Interviewer: The target is the ParE-like toxin domain-containing protein from unclassified Symploca, and the starting binder is an antibody Fv, with residues numbered straight along each chain.
Target sequence: MAKTNIPQAIIKKSNALIAQLNSGTSPFLYRGKRLKFVSPSLVSIPIGSYRLLCEYRYKWSLKSTKLMHHGAYEDFLYRYSKK
Starting heavy and light chains: VH: QVQLVQSGAEVKKPGSSVKVSCKASGGTFRKYLVGWVRQAPGQGLEWVGSVIPIFDLTNYARKFQGRVTITADKSSNIAYMELTSLRFEDTAVYYCARGNTEIDENILYYWFQDLDVWGQGTTVTVSS VL: QSALTQPPSASGSPGQSVTISCTGTYNDIGRNDYVSWYQQHAGKVPKLMIFEVNKRPSGVPDRFSGSKSGNTASLTVSGLQAEDEADYYCSSTDLISLSQVFGGGTKLTVL

Folding the sequences together gives this model.
Amino acid sequence: MAKTNIPQAIIKKSNALIAQLNSGTSPFLYRGKRLKFVSPSLVSIPIGSYRLLCEYRYKWSLKSTKLMHHGAYEDFLYRYSKK
Amino acid sequence: QVQLVQSGAEVKKPGSSVKVSCKASGGTFRKYLVGWVRQAPGQGLEWVGSVIPIFDLTNYARKFQGRVTITADKSSNIAYMELTSLRFEDTAVYYCARGNTEIDENILYYWFQDLDVWGQGTTVTVSS
Amino acid sequence: QSALTQPPSASGSPGQSVTISCTGTYNDIGRNDYVSWYQQHAGKVPKLMIFEVNKRPSGVPDRFSGSKSGNTASLTVSGLQAEDEADYYCSSTDLISLSQVFGGGTKLTVL
């Protein structure tokens, strides 16, 4: 099982990034990548060994975000794609 | 069925502190958002702050930053809210409440839980 | 100070429908799917009636419904009954500060 606690420094970086995304800044300026083969609405942004998974709605309006270690992220995307 | 039981009413002087406890029975706080909401006499609901125990992650309303500390014991079913430098306008009923969705311990969901289970409230009276 | 604006009162007769509005900003209502409504009877604790704009917790009657258009969320109570007389609060998450915000409350009177 991956570690359940996410470091506070990572959470702080993630919160700052989310504020930027919510103000309209492109996720691709933060090395985001679209996960088209999983879902056209998903963009992944690396934060160290963690991933901020961003779900966008119509017209690039940020709908939701999830922060997880890259191992849990890979498991999440696998389960998501099997839907 | 989870139930939340809060500590008893408190009468405090201005400038002092209060610490309100909230105990879950029939369930746990560990994987849930625990929120604190107050209601002054005749007034509406006001968010004070929250904690997610499994991530040791707190969030405080700007109005209370610097005066409030919200904690939870990850292994127990008890959460606490401490408010310092009490003022007359802090007189209110203080509610604890638990979010409506169990949190995946490997995924931090950004703060979208709504408060489903409410404690009975703790009346805090600030008077001289 | 309330971040979300609700009318201070609303009323209706038994069997009618009443809609309570909750107006905020783009960042707390407009693009936000995390809008909720709470019912509070006098002297009682709040009860969650609607979450995620239009979802009902188990045990909440389907005559309570929620919707959102632009920066305004709405709670509609159809088939109004005497027991619906209560205070109603909207709540949302401000997506910039990641803080919860409440409306000022609406006293619903059943005539």
The structures are modelled, and every effect on binding discussed here rests on a computed score for the interface, not on a laboratory measurement. The first step is heavy Tyr110 to Asn, in CDR-H3. How does it fare?

Designer: It is inferior by the score, so the starting design remains the baseline. Heavy Tyr110 hydrogen-bonds to target Ser14 and Asn15, packs against Ile18 and Thr65, and shares a backbone-to-backbone hydrogen bond with Thr65. With Asn there, the model offers no trustworthy placement. A likely reason is that Asn is small and polar, a poor substitute for packing against a greasy residue such as Ile18.

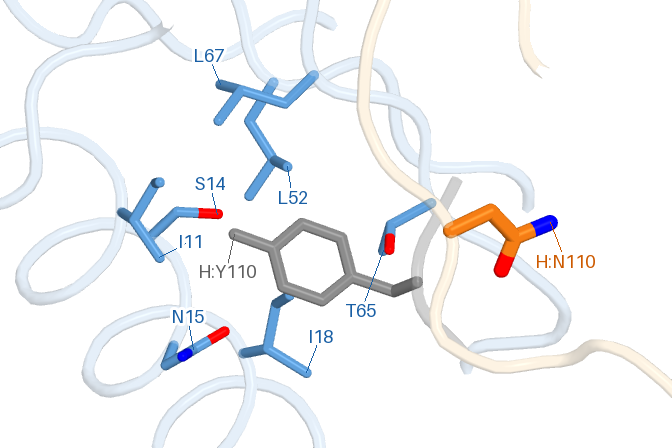
Heavy Tyr110 to Asn, with the old side chain in gray, the new one in orange, and target residues Ile11, Ser14, Asn15, Ile18, Leu52, Thr65 and Leu67 in blue. The close-ups each come from a single predicted structure, whose polar contacts are dashed; only those that persist from model to model count as bonds in the text.

Interviewer: The next step stays in CDR-H3, with heavy Ile107 to Asn. What does that mutation do?

Designer: It is predicted to weaken binding, and the baseline stands. Heavy Ile107 lies against target Lys66 and Met68, on a strand. The Asn version again has no placement worth reading contacts from. Probably a polar side chain is a poor partner for Met68, where Ile offers a hydrophobic surface.

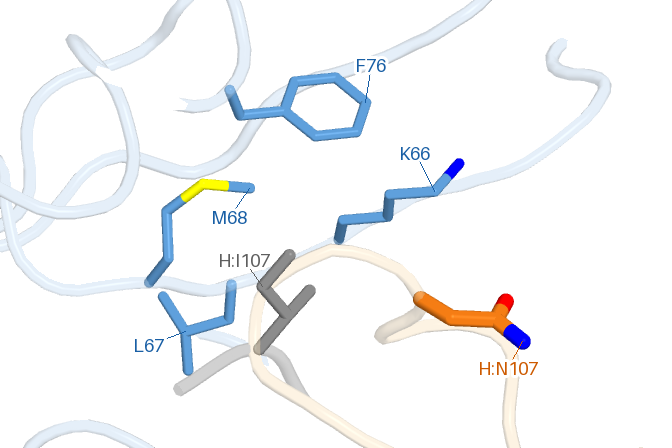
Heavy Ile107 to Asn, with the variant laid onto the earlier design's pose, near target residues Lys66, Leu67, Met68 and Phe76.

Interviewer: Now the light chain. In CDR-L1, the mutation is light Arg31 to Thr. Where does it land?

Designer: It ranks lower than the baseline and is not kept. Light Arg31 does a lot of work: its side chain hydrogen-bonds to both the side chain and the backbone of target Asn22 and packs on that residue, while its own backbone hydrogen-bonds to target Arg57. For Thr, the modelled position is too uncertain to interpret. I would infer that Thr, though polar, is too short to replace what the long Arg does at Asn22.

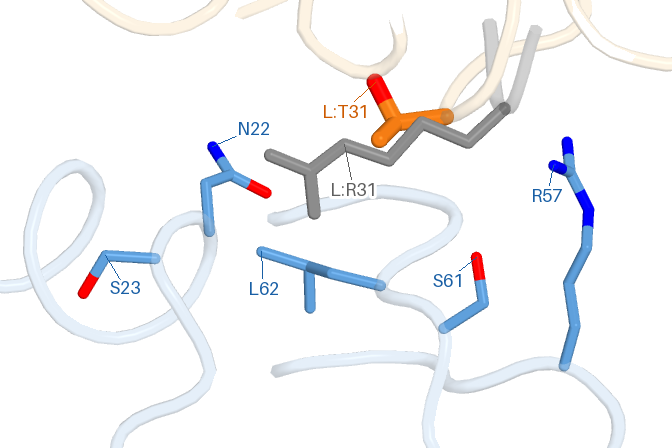
Light Arg31 to Thr, shown with target residues Asn22, Ser23, Arg57, Ser61 and Leu62.

Interviewer: Back to CDR-H3 for heavy Tyr109 to Thr. Does swapping an aromatic ring for a small side chain matter?

Designer: It comes out ahead in the prediction, and Thr109 joins the baseline. Heavy Tyr109 packs on target Lys66, and so does Thr109. Elsewhere, heavy Ile107 now also packs on target Phe76. The ring's bulk is apparently not needed against Lys66, although these contacts only partly account for the gain.

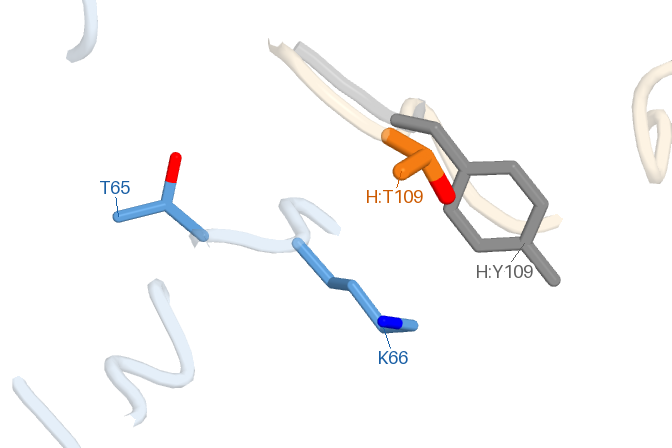
Heavy Tyr109 to Thr, beside target residues Thr65 and Lys66.

Interviewer: The next step is in CDR-L3, with light Leu98 to Met. Any effect?

Designer: Practically none: the two rank about level, and the baseline keeps Leu98. Leu98 only grazes target Asn15 and Ile18, and Met98 just touches Ile18. Two other shifts appear in the model. Heavy Trp111 packs on target Ser64, while light Lys68 comes close to target Arg57, which has the same charge. The simplest inference is that one hydrophobic side chain replaces another at the edge of the contact.

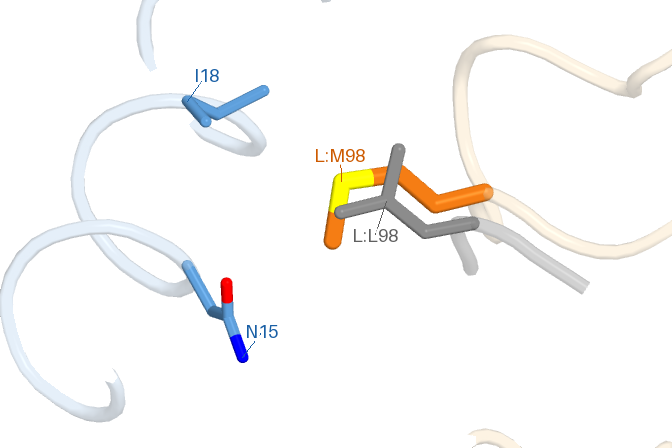
Light Leu98 to Met, with target residues Asn15 and Ile18.

Interviewer: Light Arg31 comes up again, this time as Arg31 to Leu. Is a longer, greasy side chain any different there?

Designer: It is predicted to bind worse than the baseline, so Arg31 stays. The Arg side chain is still hydrogen-bonded to the side chain and backbone of target Asn22, and still packs on it. Leu31 has no dependable modelled position. Leu has more bulk than Thr, but its side chain cannot form hydrogen bonds, which probably matters beside a polar residue like Asn22.

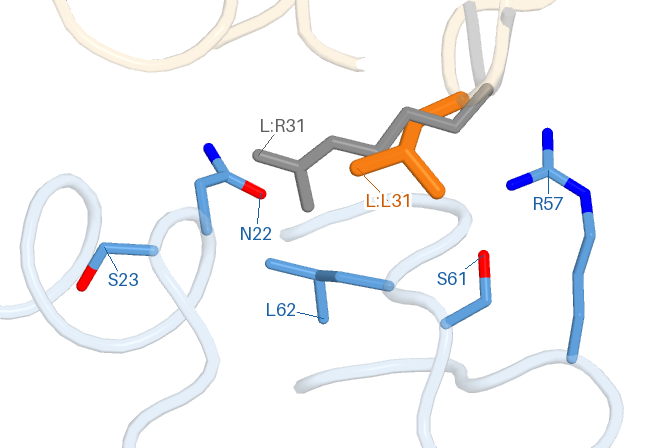
Light Arg31 to Leu, shown with target residues Asn22, Ser23, Arg57, Ser61 and Leu62.

Interviewer: Over to CDR-H2, where the mutation is heavy Leu57 to Tyr. How does that compare?

Designer: It is predicted to strengthen binding, and Tyr57 is carried forward. In the baseline, heavy Leu57 makes only marginal contact with target Ile11. Tyr57 packs on it properly. Heavy Trp111 also packs on target Ser64, while heavy Tyr110 no longer packs on target Asn15. The larger aromatic side chain plausibly covers the hydrophobic Ile11 better than Leu does.

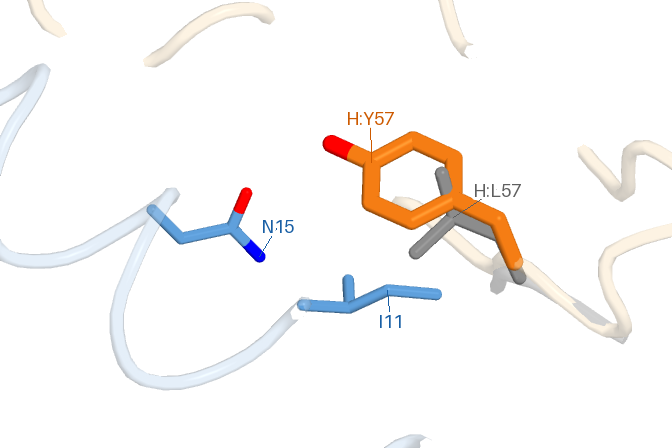
Heavy Leu57 to Tyr, next to target residues Ile11 and Asn15.

Interviewer: Another Leu to Tyr follows, now at heavy 108 in CDR-H3. What happens?

Designer: Tyr108 is superior by the score and enters the baseline. Heavy Leu108 packs on target Ile11 and Leu67 and shares a backbone-to-backbone hydrogen bond with Leu67. Tyr108 retains all of that, then adds packing and a hydrogen bond to target Asn15.

The surroundings rearrange too. Heavy Tyr57 now hydrogen-bonds to Asn15, light Leu98 packs on Asn15, and heavy Phe55 packs on Ile11. In exchange, Phe55 gives up its backbone hydrogen bond to target Gln8, and heavy Tyr110 gives up its hydrogen bonds to Ser14 and Asn15. Tyr seems to suit this spot because it is both aromatic and able to hydrogen-bond, and its neighbours include greasy and polar residues.

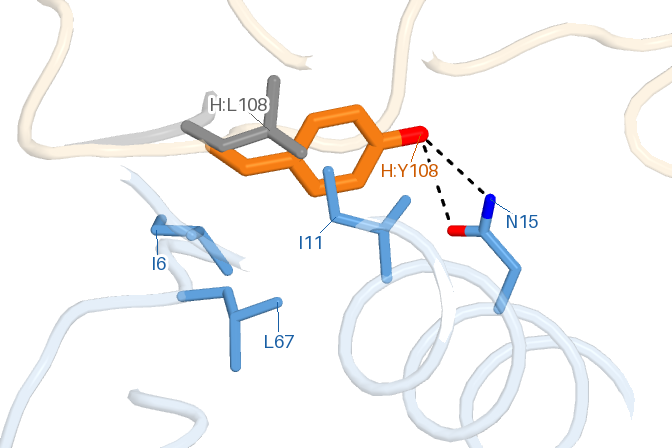
Heavy Leu108 to Tyr, among target residues Ile6, Ile11, Asn15 and Leu67.

Interviewer: This step combines three mutations: heavy Tyr110 to Val, heavy Trp111 to Asn, and light Leu95 to Val. What is the joint result?

Designer: Together they are predicted to bind better, and all three are adopted. Heavy Tyr110 packs on target Ile18 and Thr65 in the baseline; Val110 keeps only Ile18. Heavy 111 has no lasting contact with the target before or after. Light Leu95 has a backbone hydrogen bond to target Asn22, which Val95 preserves while also packing on that residue.

The gain can't be assigned to any one of them. Val at 110 is at least hydrophobic, like its partner Ile18, which Asn is not.

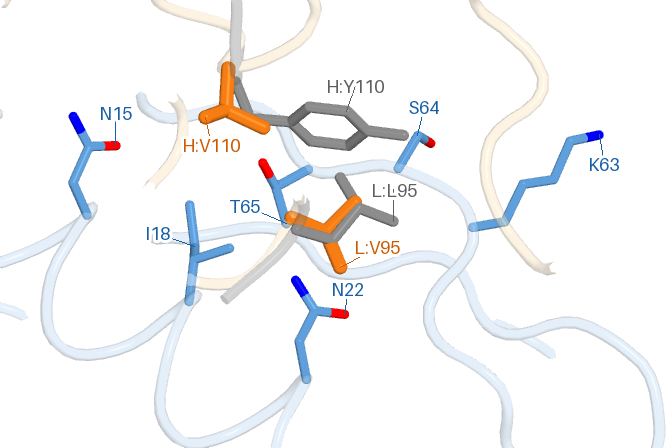
Heavy Tyr110 to Val and light Leu95 to Val, with target residues Asn15, Ile18, Asn22, Lys63, Ser64 and Thr65.

Interviewer: Next is heavy Asn106 to Lys, in CDR-H3. Does the added charge count for anything?

Designer: It makes no real difference in the prediction, and Asn106 remains in the baseline. Asn106 lightly brushes a string of target residues: Lys3, Thr4, Ile6, Leu67, Met68, His69 and Ala72. Lys106 brushes most of the same ones but not Lys3 or Ala72. With such faint contacts on both sides, little seems to depend on this side chain.

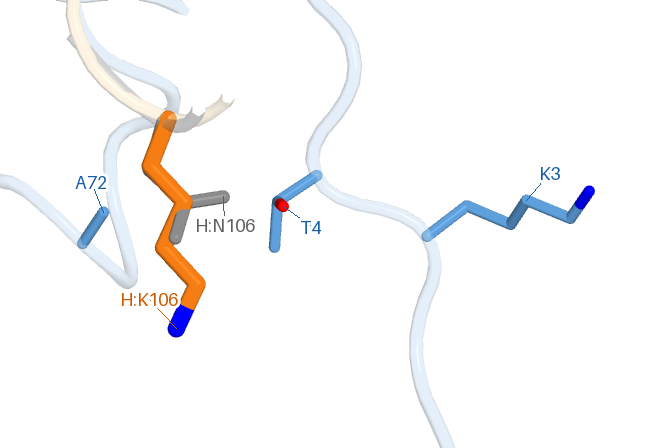
Heavy Asn106 to Lys, near target residues Lys3, Thr4 and Ala72.

Interviewer: Three heavy-chain mutations come together here: Phe55 to Leu, Tyr108 to Ile, and Val110 to Tyr. How do they do as a set?

Designer: The set falls far behind in the prediction, and none of it is kept. Heavy Phe55 packs on target Ile6 and Ile11, whereas Leu55 merely skims Thr4 and Ile11. Ile108 keeps the backbone pairing with Leu67 and packs on Ile6, but loses Tyr108's packing on Ile11, Asn15 and Leu67 and its hydrogen bond to Asn15.

Tyr110, meanwhile, hydrogen-bonds to Ser14 and Asn15, packs on Ile18 and pairs with Thr65 through the backbone. Thr109 also gains a hydrogen bond to Lys66. Other losses are Asp56's backbone hydrogen bond to Gln8, Tyr57's hydrogen bond to Asn15, and light Ile96's packing on Ser23. Losing aromatic contact at 55 and 108 may explain the drop, but the step doesn't separate the three.

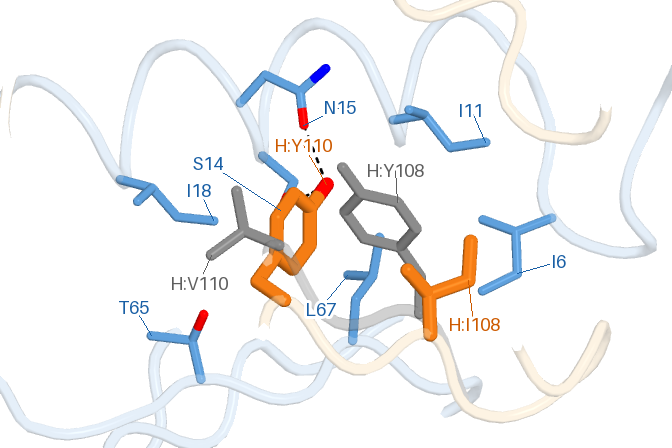
Heavy Tyr108 to Ile and Val110 to Tyr, with target residues Ile6, Ile11, Ser14, Asn15, Ile18, Thr65 and Leu67.

Interviewer: Heavy 106 returns, as Asn106 to Thr. Is this one any different?

Designer: It is on a par with the baseline, which stays unchanged. Thr106 still grazes target Ile6, Leu67, Met68 and His69, without reaching Lys3, Thr4 or Ala72. As with Lys, the contacts are so slight that swapping the side chain appears to matter little.

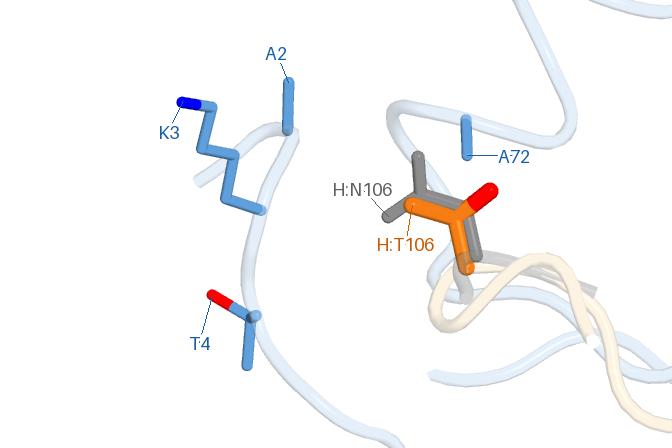
Heavy Asn106 to Thr, near target residues Ala2, Lys3, Thr4 and Ala72.

Interviewer: Right beside it is heavy Glu105, and the mutation is Glu105 to Lys. What does the charge reversal do?

Designer: It ranks far lower, so Glu105 stays. In the baseline, heavy Glu105 forms a salt bridge with target Lys3. The Lys105 variant has no reliable modelled position. The likely reason is simple: a negative charge facing Lys3 attracts it, and a positive one repels it.

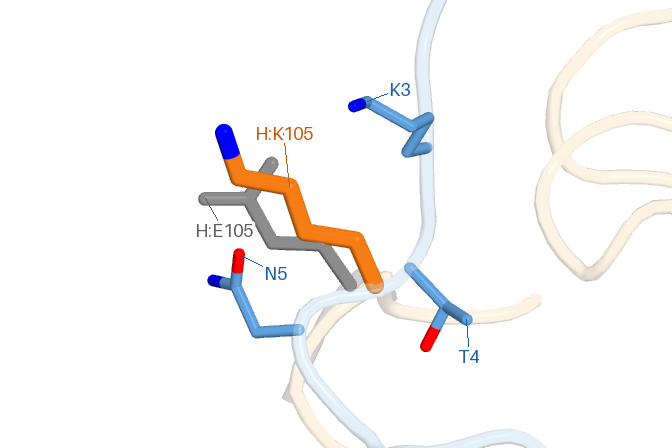
Heavy Glu105 to Lys, with target residues Lys3, Thr4 and Asn5.

Interviewer: Another triple: heavy Asp56 to Asn, heavy Asn106 to Met, and light Val95 to Gln. Does the combination move anything?

Designer: Not noticeably; it scores about even with the baseline and is set aside. Heavy 56 keeps its backbone hydrogen bond to target Gln8, and light 95 keeps both its backbone hydrogen bond to Asn22 and its packing there. Met106 packs on target Ala72, and light Leu98 packs on Ile18. Since backbone bonds can survive a side-chain change, the flat result is plausible, though small opposing effects could be hidden in it.

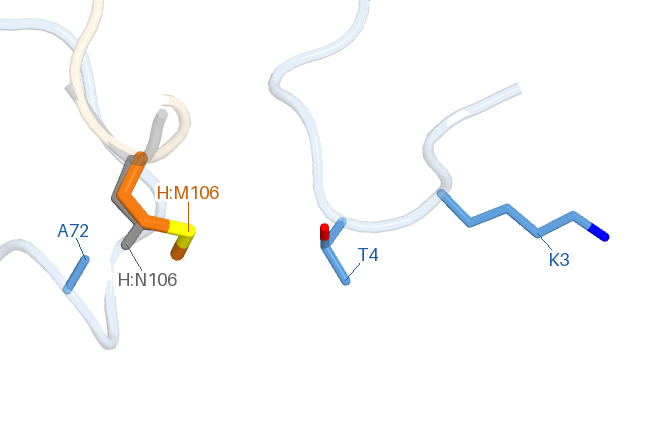
Heavy Asn106 to Met, near target residues Lys3, Thr4 and Ala72.

Interviewer: One more in CDR-L3, light Ile96 to Leu. Does it shift the ranking?

Designer: No, it is predicted to bind about equally well, and Ile96 is retained. Both side chains pack on target Asn22 and Ser23. They are hydrophobic and the same size, so the likeness is no surprise.

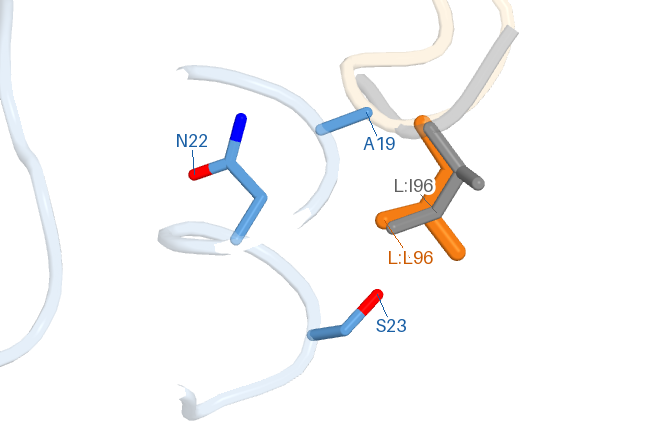
Light Ile96 to Leu, with target residues Ala19, Asn22 and Ser23.

Interviewer: That was the last step. Which design stands at the end?

Designer: The one reached with the triple of heavy Val110, heavy Asn111 and light Val95, on top of heavy Thr109, Tyr57 and Tyr108. It ranks far higher than the starting design, and its interface is modelled with confidence.
Final heavy and light chains: VH: QVQLVQSGAEVKKPGSSVKVSCKASGGTFRKYLVGWVRQAPGQGLEWVGSVIPIFDYTNYARKFQGRVTITADKSSNIAYMELTSLRFEDTAVYYCARGNTEIDENIYTVNFQDLDVWGQGTTVTVSS VL: QSALTQPPSASGSPGQSVTISCTGTYNDIGRNDYVSWYQQHAGKVPKLMIFEVNKRPSGVPDRFSGSKSGNTASLTVSGLQAEDEADYYCSSTDVISLSQVFGGGTKLTVL

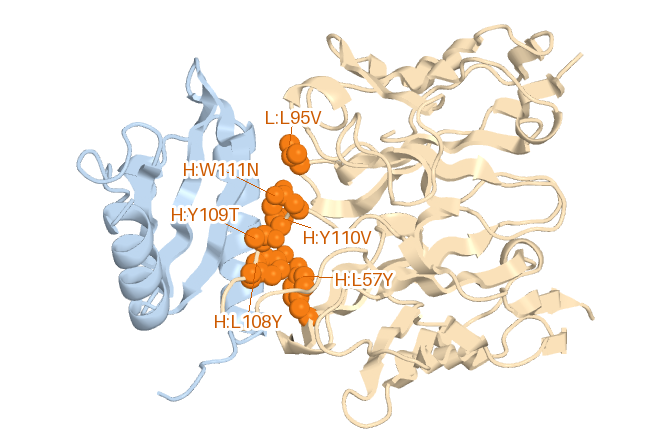
The whole final complex, with the target in pale blue, the binder in pale orange, and the side chains that differ from the start as orange spheres.

Interviewer: So what does this target want from a binder?

Designer: The predictions favor aromatic side chains over the target's Ile11 and Asn15. Tyr beats Leu at both heavy 57 and heavy 108, and in the final model each packs on Ile11 and hydrogen-bonds to Asn15. Phe at heavy 55 packs on Ile6 and Ile11 and looks worth keeping, though its replacement was only tried alongside others.

Charge and polarity matter at the edges. Heavy 105 wants a negative side chain facing target Lys3, and a positive one should be avoided. Light 31 wants Arg at Asn22, since neither a short polar side chain nor a greasy one replaces it. Light Asp33 forms a salt bridge with target Arg57; it was never varied, so keeping it is merely prudent.

Heavy 107 favors a hydrophobic side chain against Lys66 and Met68, and Asn is a poor choice. At heavy 109, small Thr is preferred to Tyr. Heavy 110 is less settled: Asn does badly alone, while Val succeeds and Tyr later fails only in company with other mutations.

Elsewhere there is freedom. Heavy 106 accepts Lys or Thr with little change, light 96 takes Ile or Leu, and light 98 takes Leu or Met. Light 95 holds Asn22 through its backbone with Leu, Val or Gln, so its side chain may matter less, though Val and Gln were tested only in combinations.